# Reading an Interface: A Minibinder on a Dyadobacter Acetyltransferase

The target is the protein N-acetyltransferase of the RimJ/RimL family from Dyadobacter, or possibly one domain of it: MRLKKYTVEDFDLLRSWVTDAELLFQFAGTAWTFPLTQSQIFEYQKQYPERQFYMAFDSEEKAFAFGEIIVNDINTPRLGRLLVGEKNNRGKGLGGKFVDLLIQECKQRLNPDIIYLYVFEDNHPAISCYEKSGFVLDKENKIIFPHENTEHVALIMRYNVNS

The binder is an 80-residue minibinder, and its starting sequence is: MSKIIVYSKEEMKFYWKNRKDLRKLIKEYYKSKNKEEVIEKVYKFLKSKGFKVKNKKDAKKQFEKFIILHEVLEDKGFHH

Predicted starting complex, target first:
């Protein structure tokens, strides 16, 4: 399995994975609106030239995941916009392999102190996946906000590179 | 030492109405070598929009809440 930097040639595949507005919100939040367009991704990249999108490939060179390494501080990058592409592949452990690839990329490219992410409290499969990859849940901090008449609870998870 | 950050409907409405301007300030803050200069801009911005802040310290605290909100909303987690 390997990572590749996202390029414009990957867009049609990414769009094919993003089949509805709820899915888009779940992995990308409010950064983009359905339907996903190349111009939305291009404008994001212009705003944040230091951030990088990735595609993950299995041993047969089939793309299976999309995600982002978000850099605001080189010592504390964040993982975000993480999607296992095909609905039938979701929940099959591919997420953990993708997270492991992203951790290695962060270490190689940035040599950070901490890698962190936000996760919805009710997303138990994702939390379990991150824990298996070495992230530690911050059980004492919660972020509570309303969005479209629903209350959401987000948690923080951290990977300590040198611990 | 639990920290629970709760956003009111008023804070959410302000964020959405001013999202473009807040995003610019957040980006400037991330890049700035002089964070206090950006906080001064934030303070003036919040006051000009009628957001209730008492002083620069209060504005900084409110801005940090908006930064977290931006990160959670713009950079959401995993779909399995």
């Amino acid at each position: 399995m390997r990572l590749k930097k996202y390029t414009v040639e990957d867009f049609d595949l990414l769009r094919s994975w993003v089949t509805d507005a709820e899915l888009l919100f779940q992995f990308a939040g409010t950064a983009w609106t359905f339907p996903l367009t190349q111009s939305q991704i291009f404008e994001y990249q212009k705003q944040y030239p230091e951030r990088q999108f990735y595609m993950a490939f299995d041993s047969e060179e089939k793309a299976f995941a999309f995600g982002e390494i978000i850099v605001n501080d080189i010592n504390t990058p964040r993982l975000g916009r993480l999607l296992v592409g095909e609905k039938n592949n979701r929940g099959k452990g591919l997420g953990g392999k993708f997270v492991d690839l992203l951790i290695q990329e962060c270490k190689q490219r940035l040599n950070p102190d901490i890698i962190y992410l936000y996760v919805f409290e009710d997303n138990h499969p994702a939390i379990s996946c991150y824990e298996k990859s070495g992230f530690v849940l911050d059980k004492e901090n919660k972020i509570i906000f309303p969005h479209e008449n629903t209350e959401h609870v987000a948690l923080i998870m951290r990977y300590n590179v040198n611990s | 030492m639990s920290k629970i950050i709760v956003y009111s409907k008023e804070e959410m409405k302000f964020y959405w109405k001013n999202r473009k301007d807040l995003r610019k300030l957040i980006k400037e803050y991330y890049k700035s070598k002089n964070k206090e200069e950006v906080i001064e801009k934030v303070y003036k911005f919040l006051k000009s929009k009628g957001f209730k802040v008492k002083n620069k310290k209060d504005a900084k605290k409110q801005f940090e809440k908006f930064i977290i909100l931006h990160e959670v909303l713009e950079d959401k987690g995993f779909h399995h």

All structures and effects here are computed from how the modelled interfaces score, not measured at the bench, so real binding remains unknown.

## The third helix and the first strand

What happens when the starting design, the first running best, takes three replacements: leucine 69 to asparagine, valine 72 to leucine and glycine 77 to phenylalanine? Leu69 and Val72 lie on the binder's third helix. Leu69 rests on the target's Phe145, while Val72 touches Tyr118, Ile143, Phe145 and Ala154. Gly77, in the loop that follows, makes only glancing contacts.

Predicted affinity is much lower, so none of the three is kept and the starting design remains the running best. Asn69 only grazes Phe145, Leu72 loses Ile143, and Phe77 finds no lasting partner. A likely factor is that polar asparagine suits a greasy phenylalanine poorly, though the three changes are not separated.

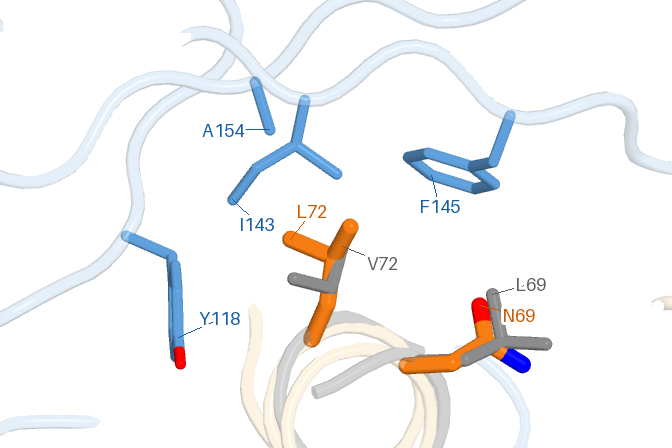
Close-up of leucine 69 to asparagine and valine 72 to leucine, with the old side chains gray, the new ones orange and the target's Tyr118, Ile143, Phe145 and Ala154 blue. The close-ups each come from a single predicted structure, whose polar contacts are dashed; the discussion ignores those that don't recur across predictions.

Next, consider tyrosine 7 to serine, glutamate 71 to glycine and glutamate 74 to arginine. Tyr7, on the first strand, covers the target's Ile143 and Phe145 and pairs backbone to backbone with Ile144. On the third helix, Glu71 forms a salt bridge with Arg78 and a hydrogen bond to Tyr118; Glu74 touches Ala31, and its backbone bonds to Arg81. Does the complex tolerate all three?

The trio is predicted to destabilize the complex strongly, and the running best stands. The model offers no trustworthy placement for the new residues, so their contacts cannot be read. One plausible reason is charge: two acids facing target arginines are gone, and one has become an arginine.

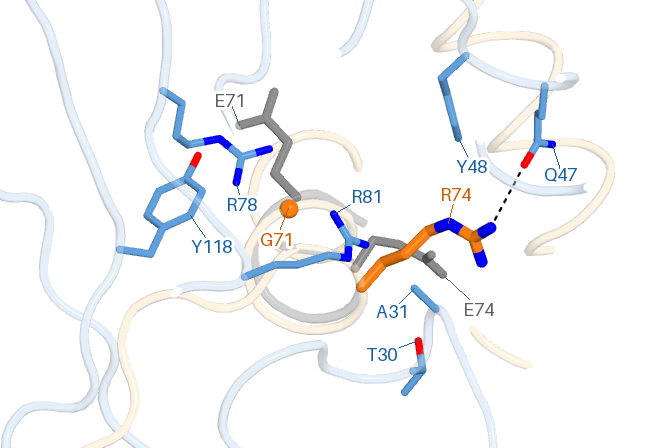
Close-up of glutamate 71 to glycine and glutamate 74 to arginine, with the target's Arg78, Arg81, Tyr118 and Ala31 among the residues drawn.

## The C-terminal tail

Can the tail rearrange its aromatic residues? This design combines glutamate 74 to tryptophan, phenylalanine 78 to valine and histidine 79 to phenylalanine. Phe78 sits in a pocket lined by the target's Leu82, Val84, Gly95, Val99, Ala126 and Tyr130. His79 touches Leu23, Leu83 and Arg90 and pairs through its backbone with Leu82. Glu74 has the contacts described above.

Predicted affinity is about the same, and the running best does not change. Val78 now touches only Phe120, but Phe79 reaches Leu82, Val84, Gly95 and Tyr130, while Trp74 covers Thr30, Ala31, Tyr44 and Tyr48. The new aromatic ring at 79 probably makes up for much of the one lost at 78.

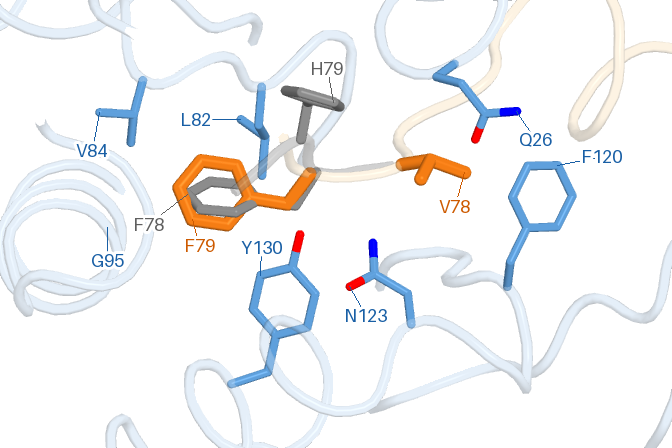
Close-up of phenylalanine 78 to valine and histidine 79 to phenylalanine, with the target's Leu82, Val84, Gly95, Phe120 and Tyr130 among the residues drawn.

Suppose instead that the pocket residue becomes charged: phenylalanine 78 to arginine, together with histidine 70 to proline and glutamate 74 to valine. His70, on the third helix, merely brushes the target's Tyr48; Phe78 and Glu74 start from the contacts already given. What follows?

A much lower predicted affinity follows, and the design is set aside. The whole binder shifts in the model. Arg78 hydrogen-bonds to Gln26, Val74 touches Phe120, and Leu69 loses Phe145. A charged side chain is probably a poor substitute for an aromatic ring in a greasy pocket, although the other two replacements may contribute.

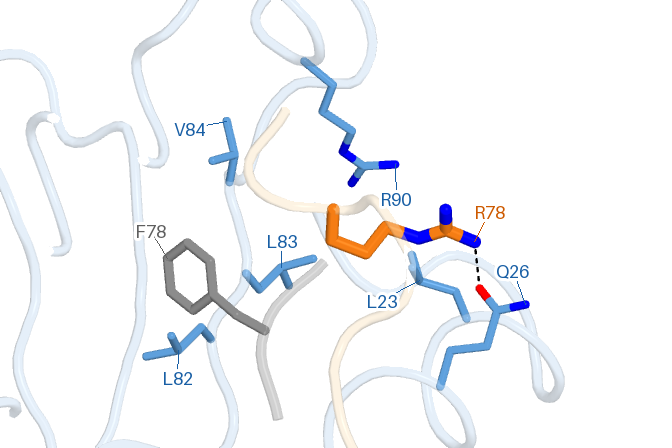
Close-up of phenylalanine 78 to arginine, with the old binder laid onto the new pose and the target's Gln26, Leu82, Leu83 and Val84 among the residues drawn.

## From the N-terminal loop to the tail

How much do side chains matter at lysine 3 to arginine, tyrosine 30 to glutamate and isoleucine 68 to valine? Lys3, in the N-terminal loop, pairs backbone to backbone with the target's Glu140 and Lys142. Tyr30, on the first helix, touches and hydrogen-bonds Asn72. Ile68, on the third helix, rests on Ile143.

The prediction hardly moves, and the running best is retained. All three positions keep their listed contacts. At position 3 this makes sense, since the bonds come from the backbone rather than the side chain.

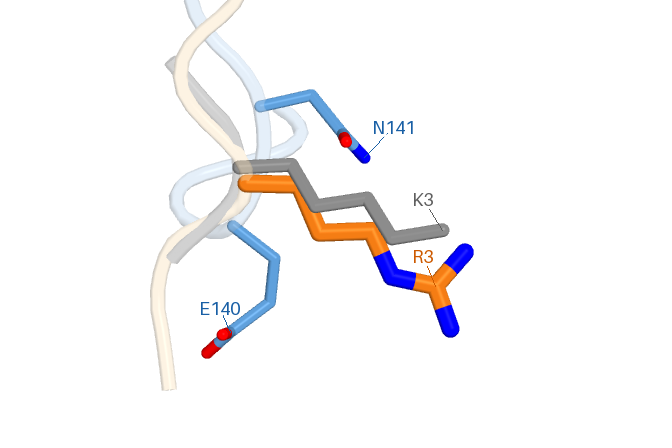
Close-up of lysine 3 to arginine, with the target's Glu140 and Asn141 drawn.

What if charge is placed on the third helix and in the tail, with leucine 69 to lysine, lysine 76 to glutamate and histidine 80 to phenylalanine? Leu69 rests on the target's Phe145. Lys76 lies along Phe25, Gln26, Phe27, Gly29 and Phe120, and His80 touches Pro125, Ala126 and Cys129.

This combination is predicted to destabilize the complex by a wide margin, so it is not carried forward. Lys69 still touches Phe145, Glu76 keeps only Phe120, and Phe80 moves to Leu83 and Val84. A charged lysine is probably less at home than leucine against Phe145, but the trio hides each share.

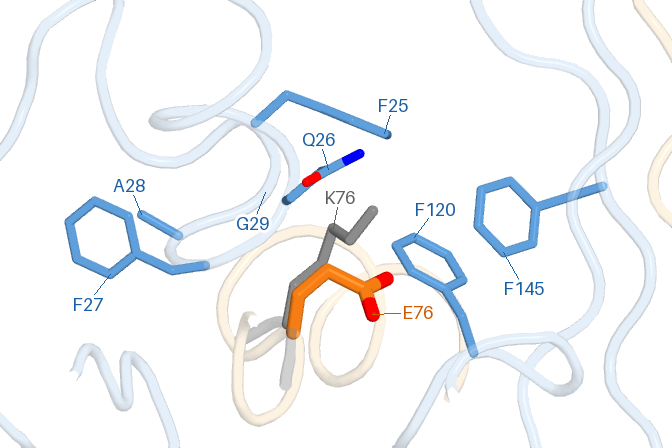
Close-up of lysine 76 to glutamate, with the target's Phe25, Gln26, Phe27, Gly29 and Phe120 among the residues drawn.

Now take isoleucine 5 to methionine with glutamate 74 to serine. Ile5, on the first strand, pairs backbone to backbone with the target's Lys142 and Ile144. Glu74 touches Ala31 and bonds to Arg81 through its backbone. Which way does the prediction go?

Neither way to any real extent; the running best keeps its place. Met5 holds both strand pairings and Ser74 keeps the bond to Arg81, though nearby Asp75 loses its salt bridge with that arginine. The surviving backbone bonds may explain the small effect.

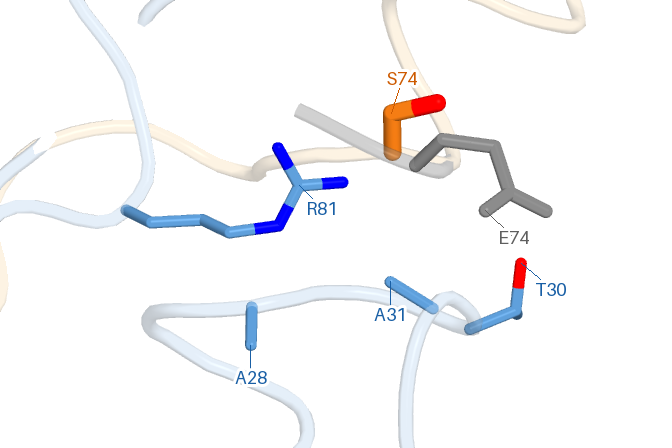
Close-up of glutamate 74 to serine, with the target's Ala28, Thr30, Ala31 and Arg81 drawn.

Would a shorter side chain serve at leucine 73 to alanine, joined by lysine 76 to aspartate? Leu73, near the end of the third helix, rests on the target's Phe145 and pairs through its backbone with Thr30. Lys76 has the broad contacts described earlier.

Predicted affinity is far lower, and both replacements are dropped. Ala73 only skims Gly29 and Thr30, losing Phe145 and the backbone pairing, while Asp76 bonds to the backbone of Arg81. Alanine is probably too small to reach what leucine covers, but the aspartate may share the blame.

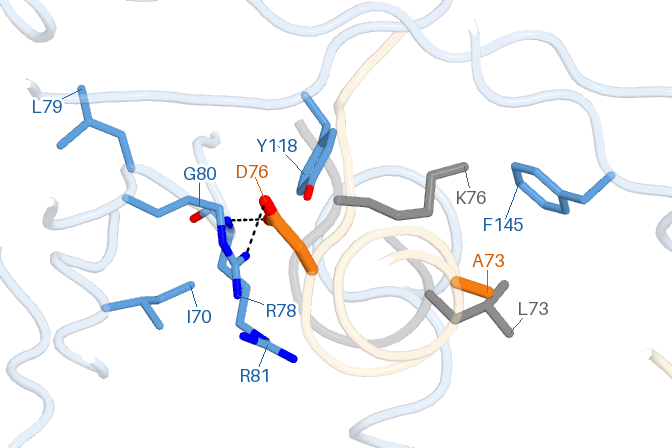
Close-up of leucine 73 to alanine and lysine 76 to aspartate, with the target's Arg81, Tyr118 and Phe145 among the residues drawn.

What does trimming do at serine 2 to glycine, isoleucine 5 to valine and lysine 76 to alanine? Ser2 touches the target's Glu140, Ile5 contributes its two backbone pairings, and Lys76 lies across the phenylalanines near Gln26.

No clear change in predicted affinity results, and the running best stays. Val5 preserves the pairings, Gly2 all but loses contact, and Ala76 settles on Tyr118 and Phe120. Small, uncharged alanine seems compatible with those two aromatic residues.

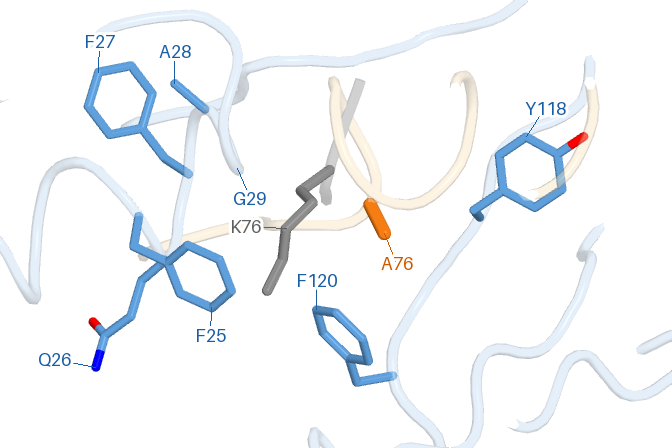
Close-up of lysine 76 to alanine, with the target's Phe25, Phe27, Tyr118 and Phe120 among the residues drawn.

## The first helix and the arginine patch

Consider tryptophan 16 to glutamine, aspartate 75 to tyrosine and glycine 77 to tyrosine. Trp16, on the first helix, covers the target's Thr30 and His147. Asp75, at the end of the third helix, forms salt bridges with Arg78 and Arg81 but lies near the like-charged Glu68. Gly77 makes only light contacts. Is the exchange worthwhile?

Predicted affinity is lower, and the running best is unchanged. Gln16 finds no stable partner, while Tyr75 and Tyr77 make only faint contacts. Losing the large aromatic surface of Trp16 is a reasonable suspect, but no design here isolates it.

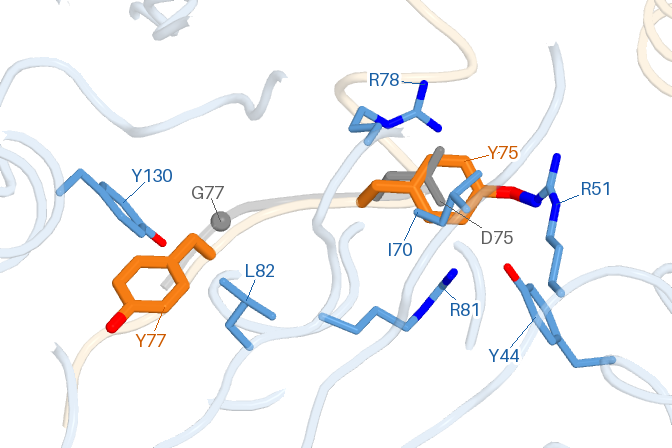
Close-up of aspartate 75 to tyrosine and glycine 77 to tyrosine, with the target's Arg78, Arg81, Leu82 and Tyr130 among the residues drawn.

How does the arginine patch respond to glutamate 71 to glutamine, paired with lysine 27 to phenylalanine? Glu71 has its salt bridge with the target's Arg78 and its hydrogen bond to Tyr118. Lys27, on the first helix, bonds to the backbone of Gln47.

The pair is predicted to destabilize the complex, and neither replacement is kept. Gln71 retains Tyr118 but not the salt bridge, and Phe27 rests on Tyr48. Neutral glutamine cannot offer Arg78 an opposite charge, which may account for part of the loss.

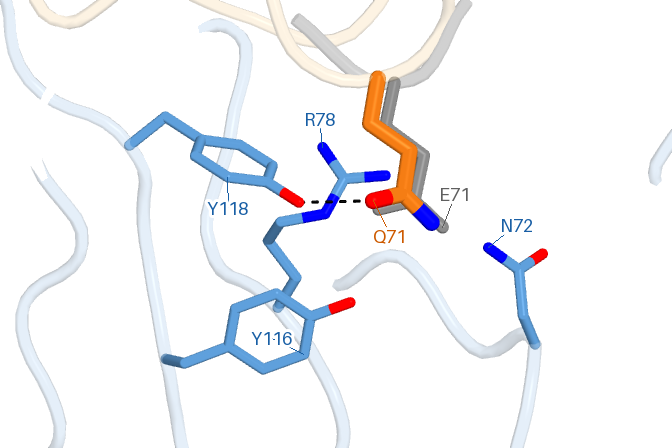
Close-up of glutamate 71 to glutamine, with the target's Asn72, Arg78, Tyr116 and Tyr118 drawn.

## The strand edge and the tail pocket

What if histidine 79 to phenylalanine is tried with Phe78 still present, alongside isoleucine 4 to threonine? Ile4, on the first strand, rests on the target's Ile144. His79 touches Leu23, Leu83 and Arg90 and pairs with Leu82.

The prediction is practically level, so the running best holds. Thr4 stays on Ile144. Phe79 again enters the pocket of Leu82, Val84, Gly95 and Tyr130, while Phe78 adds contacts with Tyr118 and Val119. The pocket appears to accept an aromatic ring from either position.

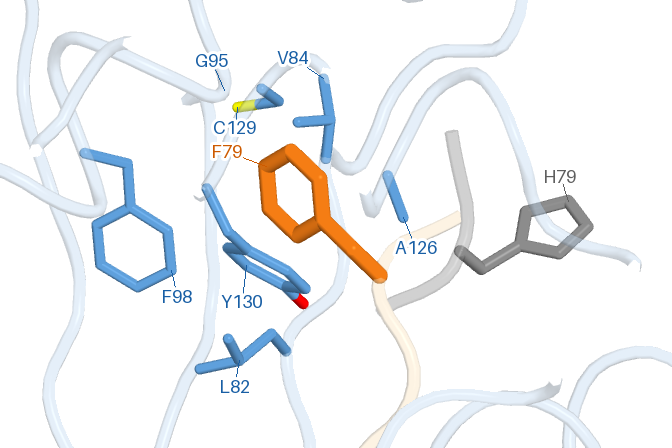
Close-up of histidine 79 to phenylalanine, with the target's Leu82, Val84, Gly95, Ala126 and Tyr130 among the residues drawn.

Can the binder absorb lysine 3 to alanine, arginine 19 to glutamate and leucine 69 to isoleucine together? Lys3 pairs through its backbone with the target's Glu140 and Lys142, Arg19 on the first helix hydrogen-bonds Thr30, and Leu69 rests on Phe145.

Predicted affinity drops, and the running best survives. The pose shifts: Ala3 only brushes Lys139, Glu19 and Ile69 have no lasting contact, and Tyr7 loses its pairing with Ile144. The losses are too widespread to assign to one replacement.

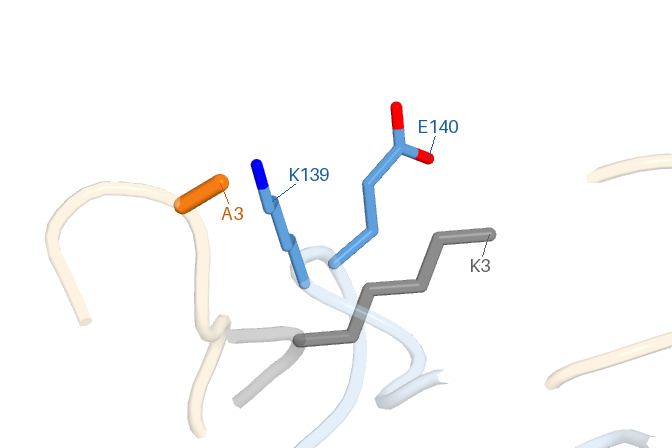
Close-up of lysine 3 to alanine, with the old binder laid onto the new pose and the target's Lys139 and Glu140 drawn.

## Where the third helix meets the tail

What comes of aspartate 75 to serine with lysine 76 to alanine? Asp75 forms salt bridges with the target's Arg78 and Arg81 but sits near Glu68. Lys76 spans Phe25, Gln26, Phe27, Gly29 and Phe120.

Predicted affinity is higher. Both replacements are carried forward, and this design becomes the running best. Ser75 hydrogen-bonds to Arg78, Ala76 rests on Tyr118 and Phe120, and Glu74 gains salt bridges with Arg78 and Arg81. Perhaps Glu74 takes over the charge pairing while the repulsion near Glu68 disappears, though the two replacements are not tested apart.

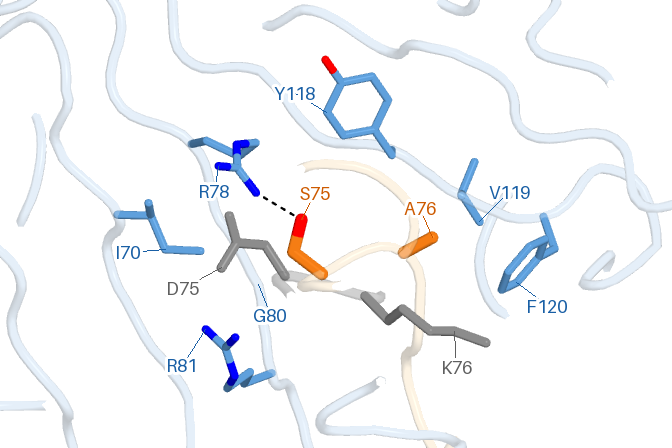
Close-up of aspartate 75 to serine and lysine 76 to alanine, with the target's Arg78, Arg81, Tyr118 and Phe120 among the residues drawn.

With those two in place, what do histidine 70 to tryptophan and glutamate 74 to tryptophan do? His70 barely meets the target's Tyr48, whereas Glu74 now forms salt bridges with Arg51, Arg78 and Arg81.

The two tryptophans are predicted to destabilize the complex severely, and the running best remains. Trp70 covers Tyr48 and Arg51, and Trp74 covers Ala31, Tyr44 and Arg81, but the salt bridges from 74 are gone. Tryptophan has no charge to offer these arginines, a loss that may matter more now that Asp75 is absent.

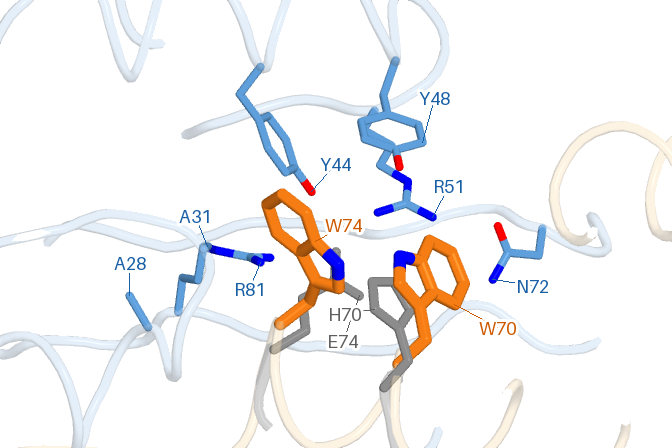
Close-up of histidine 70 to tryptophan and glutamate 74 to tryptophan, with the target's Tyr44, Tyr48, Arg51 and Arg81 among the residues drawn.

## The N-terminal loop, the first helix and position 71

Finally, what is the effect of lysine 3 to glycine, lysine 27 to alanine and glutamate 71 to aspartate? Lys3 pairs through its backbone with the target's Glu140 and Lys142. Lys27 touches Gln47 and Tyr48 and bonds to the backbone of Gln47. Glu71 touches Arg78 and Tyr118, with a hydrogen bond to the tyrosine.

The trio is predicted to stabilize the complex, and all three join the running best. Gly3 keeps its pairing with Lys142 and gains a backbone bond to Asn141, Ala27 still touches Gln47 and Tyr48, and Asp71 forms a salt bridge with Arg78. That charge pairing may help, but the credit cannot be divided.

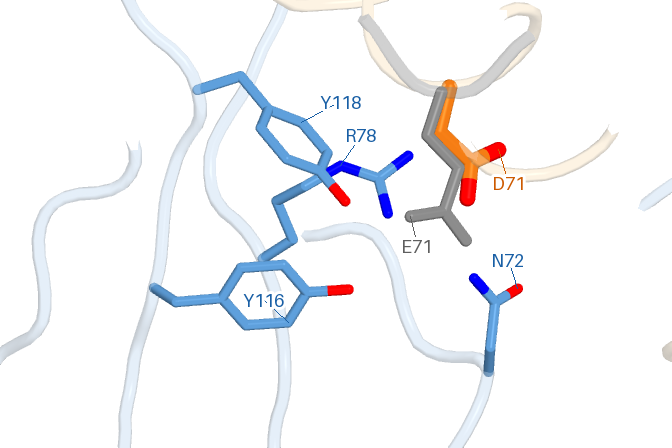
Close-up of glutamate 71 to aspartate, with the target's Asn72, Arg78, Tyr116 and Tyr118 drawn.

This last running best is the overall best. It carries glycine 3, alanine 27, aspartate 71, serine 75 and alanine 76, and its predicted affinity is far higher than that of the starting design: MSGIIVYSKEEMKFYWKNRKDLRKLIAEYYKSKNKEEVIEKVYKFLKSKGFKVKNKKDAKKQFEKFIILHDVLESAGFHH

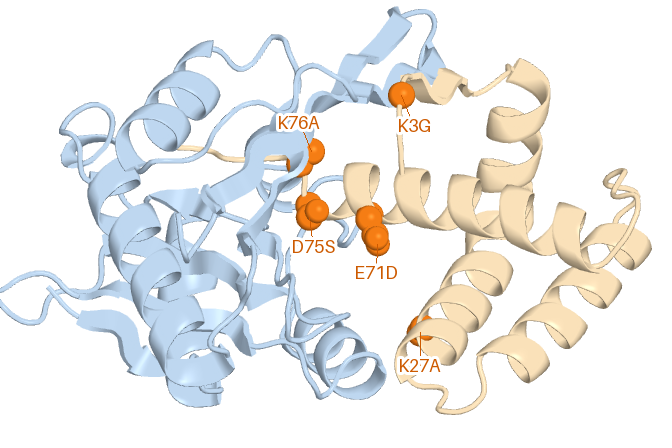
The whole final complex, with the target pale blue, the binder pale orange and the side chains that differ from the start shown as orange spheres.

## What this target wants from a binder

The predictions favor greasy side chains on the third helix, with leucine at 69 and 73 against the target's Phe145. Asparagine, lysine and isoleucine at 69, and alanine at 73, all appear in designs that lose ground, though never alone.

Around Arg78 and Arg81, they favor acids at 71 and 74, with small serine at 75. Position 74 is conditional: serine or tryptophan passes while Asp75 is present, but tryptophan appears in a much weaker design once serine 75 is in place. Arginine at 74 is best avoided. At 76, alanine is compatible with Tyr118 and Phe120, while both designs with an acid there fall far behind.

The tail pocket favors an aromatic ring from 78 or 79, and arginine at 78 looks unsuitable. On the first helix, Trp16 seems worth keeping, and at 27 alanine fares better than phenylalanine, again in mixed company. Along the first strand, the backbone pairings matter more than the exact side chain at 5, where valine and methionine both pass. At position 3, arginine and glycine keep backbone bonds to the target; alanine loses them, but in a design whose whole pose shifts.